# Molecular recognition between a minibinder and an ACT domain-containing protein

The target is an ACT domain-containing protein from Eubacteriales.

Target sequence: MAKYKYILVNQELLPDVYARVIAAKSLLASGEAANASQAAKMAGISRSAYYKYKDGVFEYDPQNGGEVLTLSLRLMDTKGVLSAVTAELYRLGANVLSINQNVPKNGVADVLLAVYTAEMSVDVDSLIECLKDINGVRAVDMNR

Starting minibinder: MEVDINALSDDKEELQKALKEIEKEISNDGISYLKLNMAMSKDKKKKKRAFEILQKILENVGISGYLEIKFFFVFQ

In silico complex, binder last:
Amino acid sequence: MAKYKYILVNQELLPDVYARVIAAKSLLASGEAANASQAAKMAGISRSAYYKYKDGVFEYDPQNGGEVLTLSLRLMDTKGVLSAVTAELYRLGANVLSINQNVPKNGVADVLLAVYTAEMSVDVDSLIECLKDINGVRAVDMNR
Amino acid sequence: MEVDINALSDDKEELQKALKEIEKEISNDGISYLKLNMAMSKDKKKKKRAFEILQKILENVGISGYLEIKFFFVFQ
């Protein structure tokens, strides 16, 4: 991974030690463990393994609110509409993770967006209203 | 058409070459589908450059076909 510092990997493909490091972090954050040595013990890993990986392994949960938002949009099939949507997302600090546009039917394209919300300058409700105000955006729904 | 774009690259010729390839495909037969894999960064300058590249692509691809774009983040 010399080109990239971090990657996203399905947890099921990784050795258990990585999931246990995340569990130990959770125990510390919740206060169930008083310190890192106790958290590592409770999570079933050595203290040395915890310290080896704690600063390089992080939980990513697209279903746990706040961090990843899935939006369903209906856009007019006019040039510039999708680019206007991405411009507004950029302006508001929403980082686009994926865009899936289906072939337009009857002048309307269904678009599914996944965005990372942790760096946004506005809340989710404001983001949605901003997107609805874009010329050519027919609908915006928050969900899957 | 599937294209990998490293918007974080300092090699501007490589980026321009990739963009020209997309423009050529649009000009020849139009694109019925486009898949992009784009690298993103937390660095403000590189993030802006990646956004500008995305805007150029979206302005040229049109909206008559299937589009799939995936981003992956590089934390630096």

The structures and effects described here are all computed, and none rests on a binding measurement.

## The second helix and third strand

The first mutant is F51V+L67H. In the binder's second helix, F51 packs against target A87 and Y90, while L67, in its third strand, lies against target Q101 and shares a backbone hydrogen bond with it. The pair is predicted to be harmful, and the starting design remains the parent. No reliable bound arrangement emerges; either the smaller valine or the more polar histidine could be responsible.

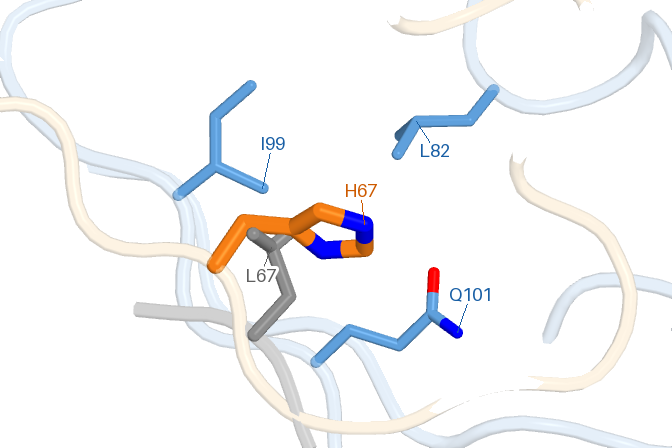
L67H near target L82, I99 and Q101, with the old side chain gray, the new one orange and target residues blue. These views use one predicted model apiece and draw its polar contacts as dashes; some don't hold up in repeat predictions, and the text doesn't count them.

In A39I+I63Y, the binder's A39, in the second strand, has no steady target contact, and its loop residue I63 rests on target D77. Computed binding goes up, and this mutant becomes the parent. The binder shifts, Y63 only grazes target Q101, and I39 still finds no partner. The contacts do not explain the gain.

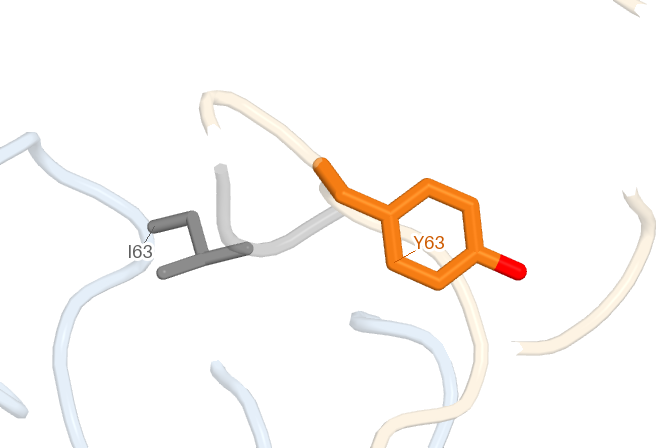
I63Y, with the old binder overlaid on the new pose and no target residue close enough to draw.

K70G+V74P alters the third strand, where K70 brushes target L97 and S98 and V74 makes no lasting contact. The mutations are expected to reduce affinity. The binder moves and P74 meets target A29, but glycine and proline both suit strands poorly, which may outweigh that contact.

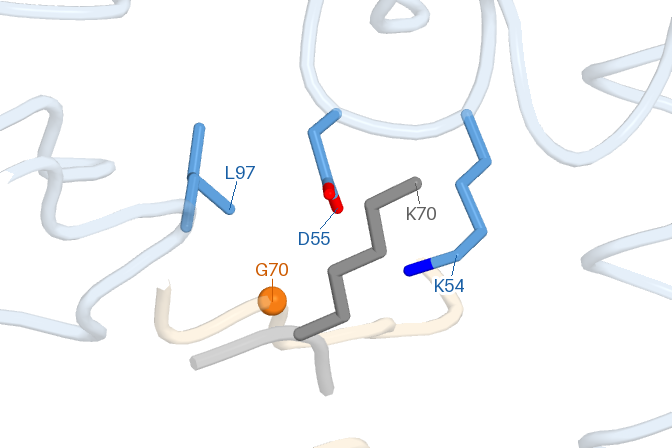
K70G near target K54, D55 and L97, with the old binder overlaid on the new pose.

I69N replaces a third-strand residue that pairs with the backbone of target I99 and also packs against it. The change is predicted to be severely damaging, and the complex can no longer be modelled with confidence. Asparagine could in principle make the same backbone bond, so the loss probably reflects a need for a nonpolar, strand-favoring side chain.

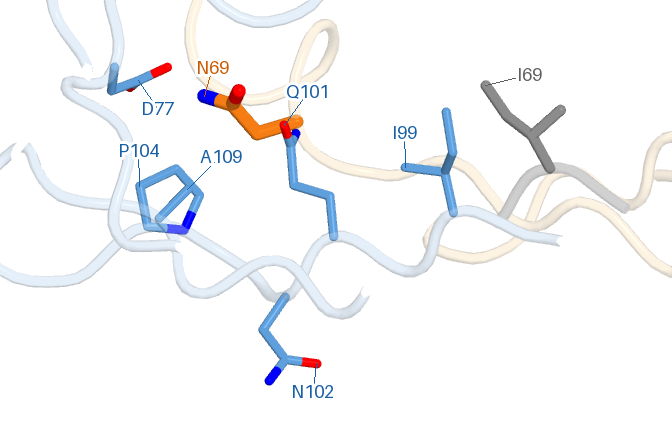
I69N overlaid on the parent's pose, near target residues including I99, Q101 and N102.

## The first strand and the flanks of the interface

D4T+Q55N combines a first-strand position with no steady contact, D4, and a helix position, Q55, that hydrogen-bonds to target S83. The combination is computed to be favorable and is carried forward. The binder settles differently, with N55 bonding to target T86. A further patch forms: binder T4 and I39 pack on target Y6, binder N6 bonds to the backbone of target D55, and binder L8 meets target F58. This broader interface probably explains the gain, though neither mutation can be credited alone.

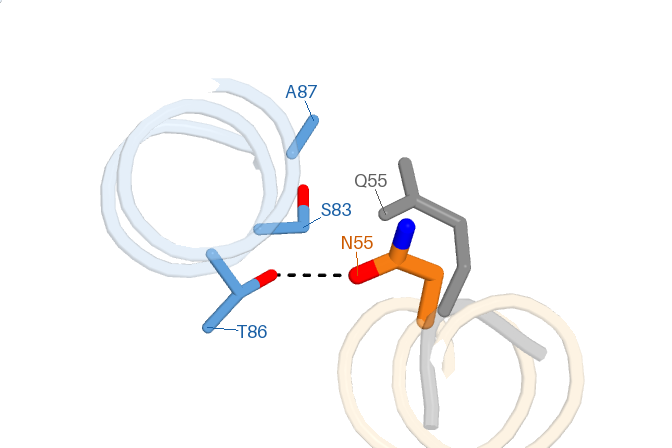
Q55N beside target S83, T86 and A87, with the old binder overlaid on the new pose.

T4F+V74K changes T4, on target Y6, and V74, which in this parent lies against target F58, E59 and Y60. Computed binding goes down sharply. Neither new residue holds a contact, and the shifted binder loses the interactions of its N6 and L8. Bulk at position 4 or charge at position 74 may dislodge this flank.

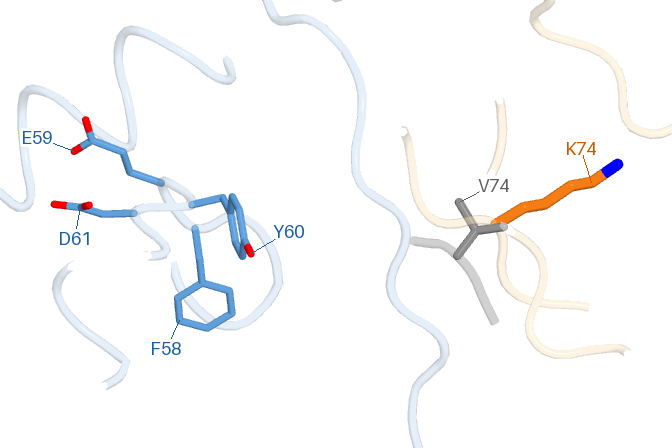
V74K beside target F58, E59, Y60 and D61.

L67Q tests the binder residue whose backbone pairs with target Q101. It is expected to reduce affinity greatly, and no dependable pose is found. As with histidine in the first mutant, a more polar group replaces leucine, suggesting that a hydrophobic side chain helps hold this end of the strand in place.

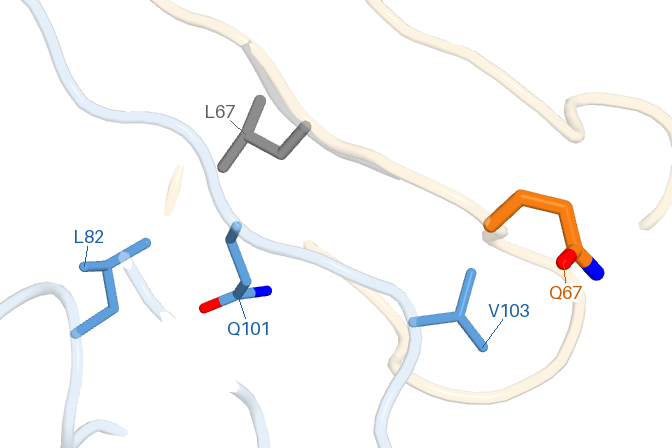
L67Q overlaid on the parent's pose, near target L82, Q101 and V103.

N55Q+Q76N restores glutamine where N55 bonds to target T86 and shortens the terminal Q76, which lightly touches target K25, A29 and F58. The result is computed to be unfavorable. Q55 bonds to both S83 and T86 of the target, yet binder K48, V74 and F75 lose packing on target Y90, E59 and Y60, respectively. The local gain apparently fails to repay losses elsewhere.

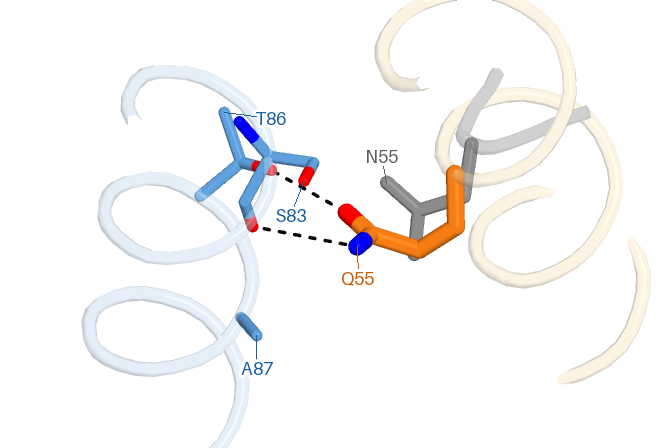
N55Q beside target S83, T86 and A87.

## The strand edge and its surroundings

In Y63L+F71W, the binder's Y63 has no steady partner, whereas F71 packs along target V96 to I99 and pairs with the backbone of L97. The mutant is predicted to be very harmful and yields no trustworthy complex. Tryptophan may be too large for this site, although the loop mutation could contribute.

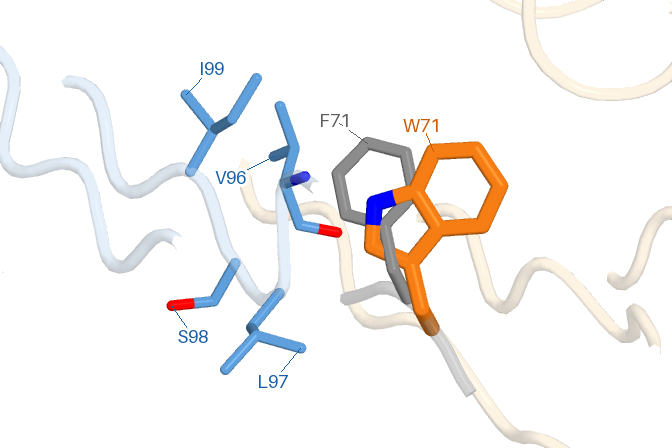
F71W beside target V96, L97, S98 and I99.

K17F+K47I replaces two binder lysines: K17, in the first helix and free of steady contacts, and K47, in the second helix and hydrogen-bonded to target N95. Computed binding falls. F17 reaches target A2 and I47 rests on target Y90, but the bond to N95 disappears, as does that from binder N6 to target D55. The added nonpolar contacts seem a poor exchange.

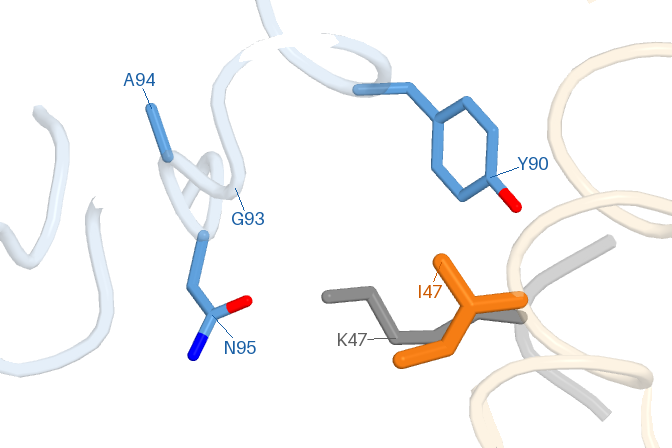
K47I near target Y90, G93, A94 and N95.

N6K removes a first-strand asparagine that hydrogen-bonds to target Y6 and the backbone of target D55. This single mutation is predicted to be highly damaging. Lysine finds no stable partner, and binder T4, L8 and I39 also lose their packing. The short amide probably anchors the whole patch in a way that a long, flexible cation cannot.

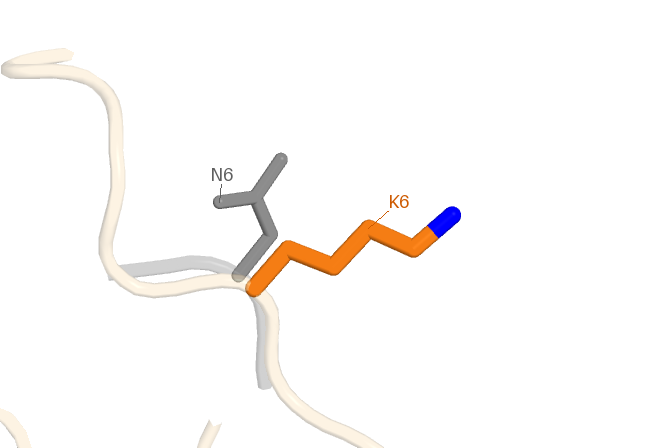
N6K, with the old binder overlaid on the new pose and no target residue near enough to show.

F73Y adds a hydroxyl to a third-strand residue that pairs with the backbone of target D61 and packs on target Q63 and N95. It is expected to enhance affinity, and the mutant becomes the parent. Y73 keeps the backbone pairing, lies against target N95 and V96, and gains a hydrogen bond to the V96 backbone. The hydroxyl likely supplies that bond while the ring preserves packing.

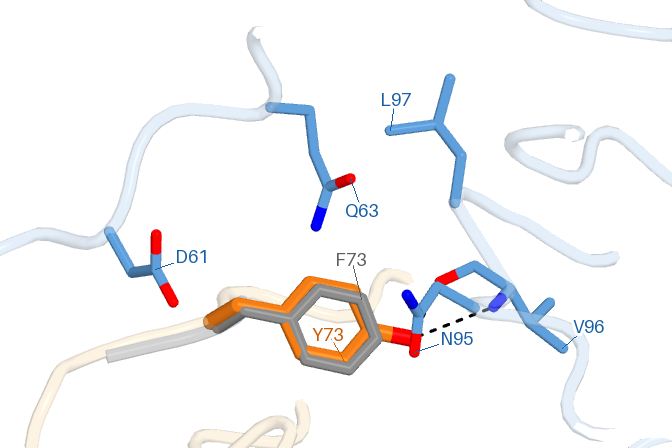
F73Y among target D61, Q63, N95, V96 and L97.

E2K+A18I involves the binder's first strand and first helix, at positions without steady target contacts. The pair is predicted to be harmful. Neither new residue engages the target, but binder T4 leaves target Y6, binder N6 loses its bond to target D55, and binder F51 leaves target T86. The effect appears indirect, and its cause is unclear.

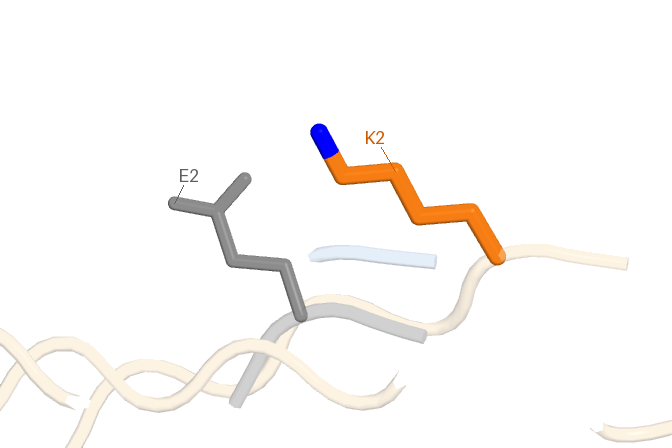
E2K, with the old binder overlaid on the new pose and no target residue within drawing range.

## The third strand and the loop before it

K70E+F72I changes binder K70, which skims target L97 and S98, and F72, which has no regular partner. Together they are predicted to be tolerated, with computed binding about unchanged, and the parent is kept. E70 still skims L97, and I72 picks up target Y60. These side chains seem to contribute little, unless their effects cancel.

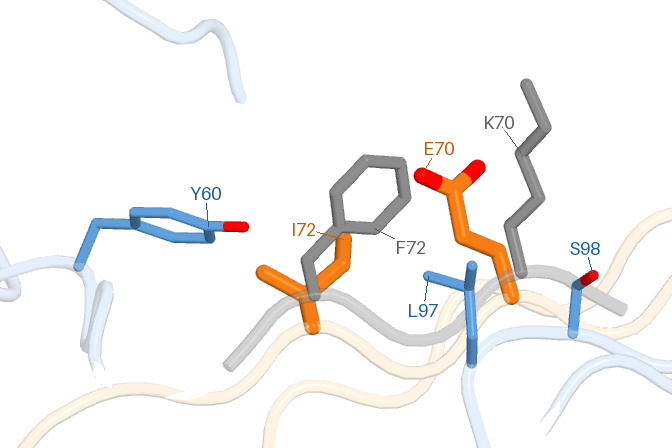
K70E+F72I near target Y60, L97 and S98.

F71D+Q76A alters F71, spread across target V96 to I99, and Q76, whose backbone now bonds to target K25. Computed binding drops steeply, leaving no credible pose. Aspartate probably cannot replace a ring on this largely nonpolar stretch. Both substitutions at position 71 accompany large predicted losses, though neither is tested alone.

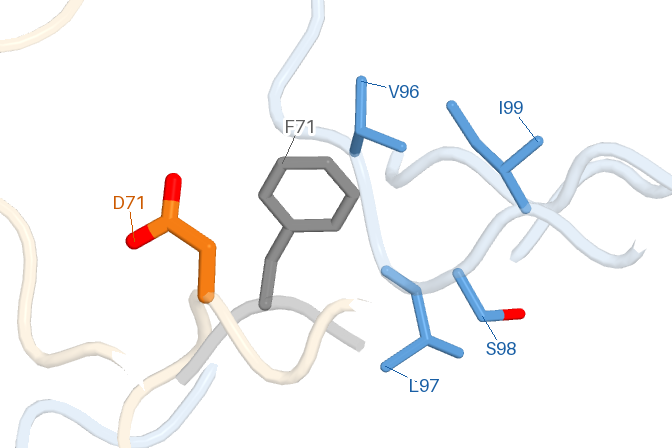
F71D overlaid on the parent's pose, beside target V96, L97, S98 and I99.

L67H+Y73M pairs a change at L67, backbone-bonded to target Q101, with one at Y73, which engages target D61, N95 and V96. It is computed to be strongly unfavorable. H67 keeps the backbone bond and adds another to Q101, but M73 merely grazes N95, and the displaced binder loses the contacts of its T4, N6 and L8. Losing the tyrosine may release that flank, though a polar residue at position 67 is also suspect.

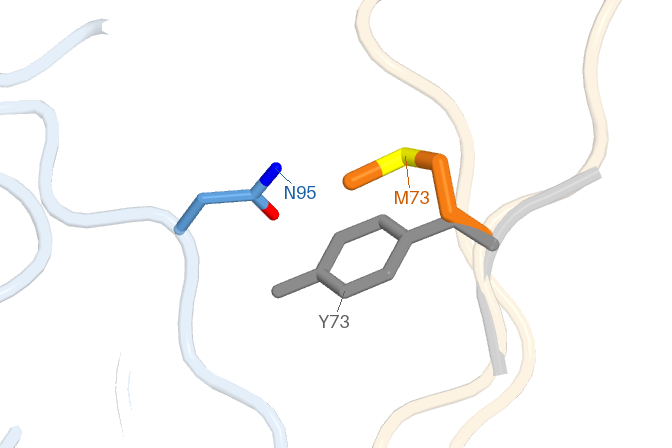
Y73M near target N95, with the old binder overlaid on the new pose.

G65I puts a branched side chain in the binder loop that passes lightly over target Q101, N102 and V103. It is expected to reduce affinity. The backbone of I65 bonds to Q101, and binder K42 forms a salt bridge with target E119, but the binder shifts and its T4, N6 and L8 again lose their contacts. Glycine may allow a loop shape that lets both ends of the interface engage together.

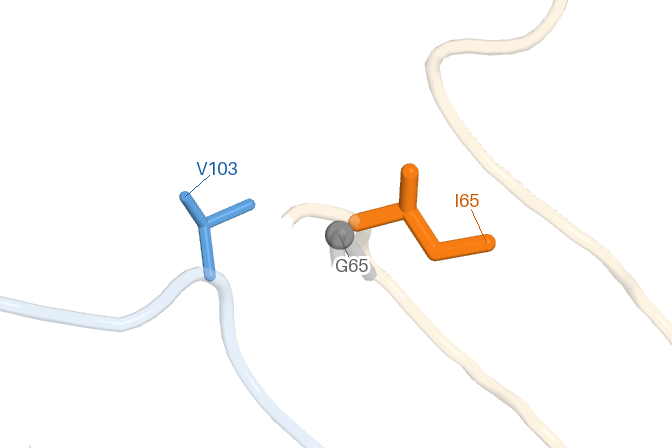
G65I near target V103, with the old binder overlaid on the new pose.

K47L+I69L changes binder K47, which packs on target Y90 and bonds to target N95, and I69, the partner of target I99. Computed binding goes down. L69 retains both packing and backbone pairing, while L47 keeps Y90 but loses N95, and binder N55 and E59 stop packing on target S83. As with K47I, the missing lysine bond is a plausible cause, but neither mutant isolates it.

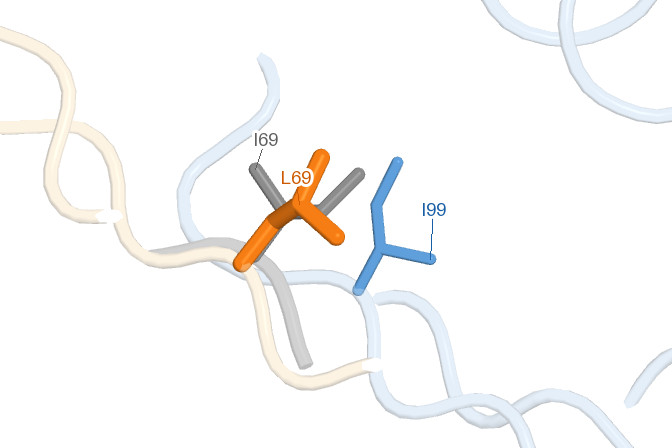
I69L beside target I99.

## The complete interface

The best design is the F73Y mutant, which carries D4T+A39I+Q55N+I63Y+F73Y relative to the start. Its complex is confidently modelled, and it is predicted to bind far better than the starting design.

Final minibinder: MEVTINALSDDKEELQKALKEIEKEISNDGISYLKLNMIMSKDKKKKKRAFEILNKILENVGYSGYLEIKFFYVFQ

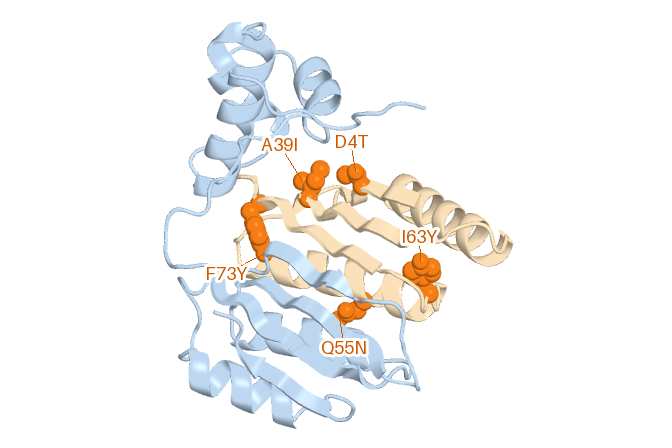
The final complex, with the target pale blue, the binder pale orange and side chains that differ from the start shown as orange spheres.

The predictions favor a binder strand that pairs with target L97, I99 and Q101 and continues along target E59 and D61. Its preferred side chains are leucine at 67, a hydrophobic residue such as isoleucine at 69, phenylalanine at 71, and tyrosine at 73 to bond with the target V96 backbone. Binder positions 70 and 72 appear more permissive.

Beside that strand, the favored helix sets F51 against target T86, Y90 and V96, with polar K47 and N55 bonding to target N95 and T86. On the flank, binder N6 reaches the target D55 backbone, supported by T4 and I39 on target Y6 and by L8 and V74 on target F58.

The predictions argue against polar residues at binder positions 67 and 69, lysine at 6 and isoleucine in place of G65. Less directly, they discourage replacing F71 or K47 and putting glycine and proline into the strand. Above all, they favor keeping the strand, helix and flank engaged together over adding a contact at one site while losing several at another.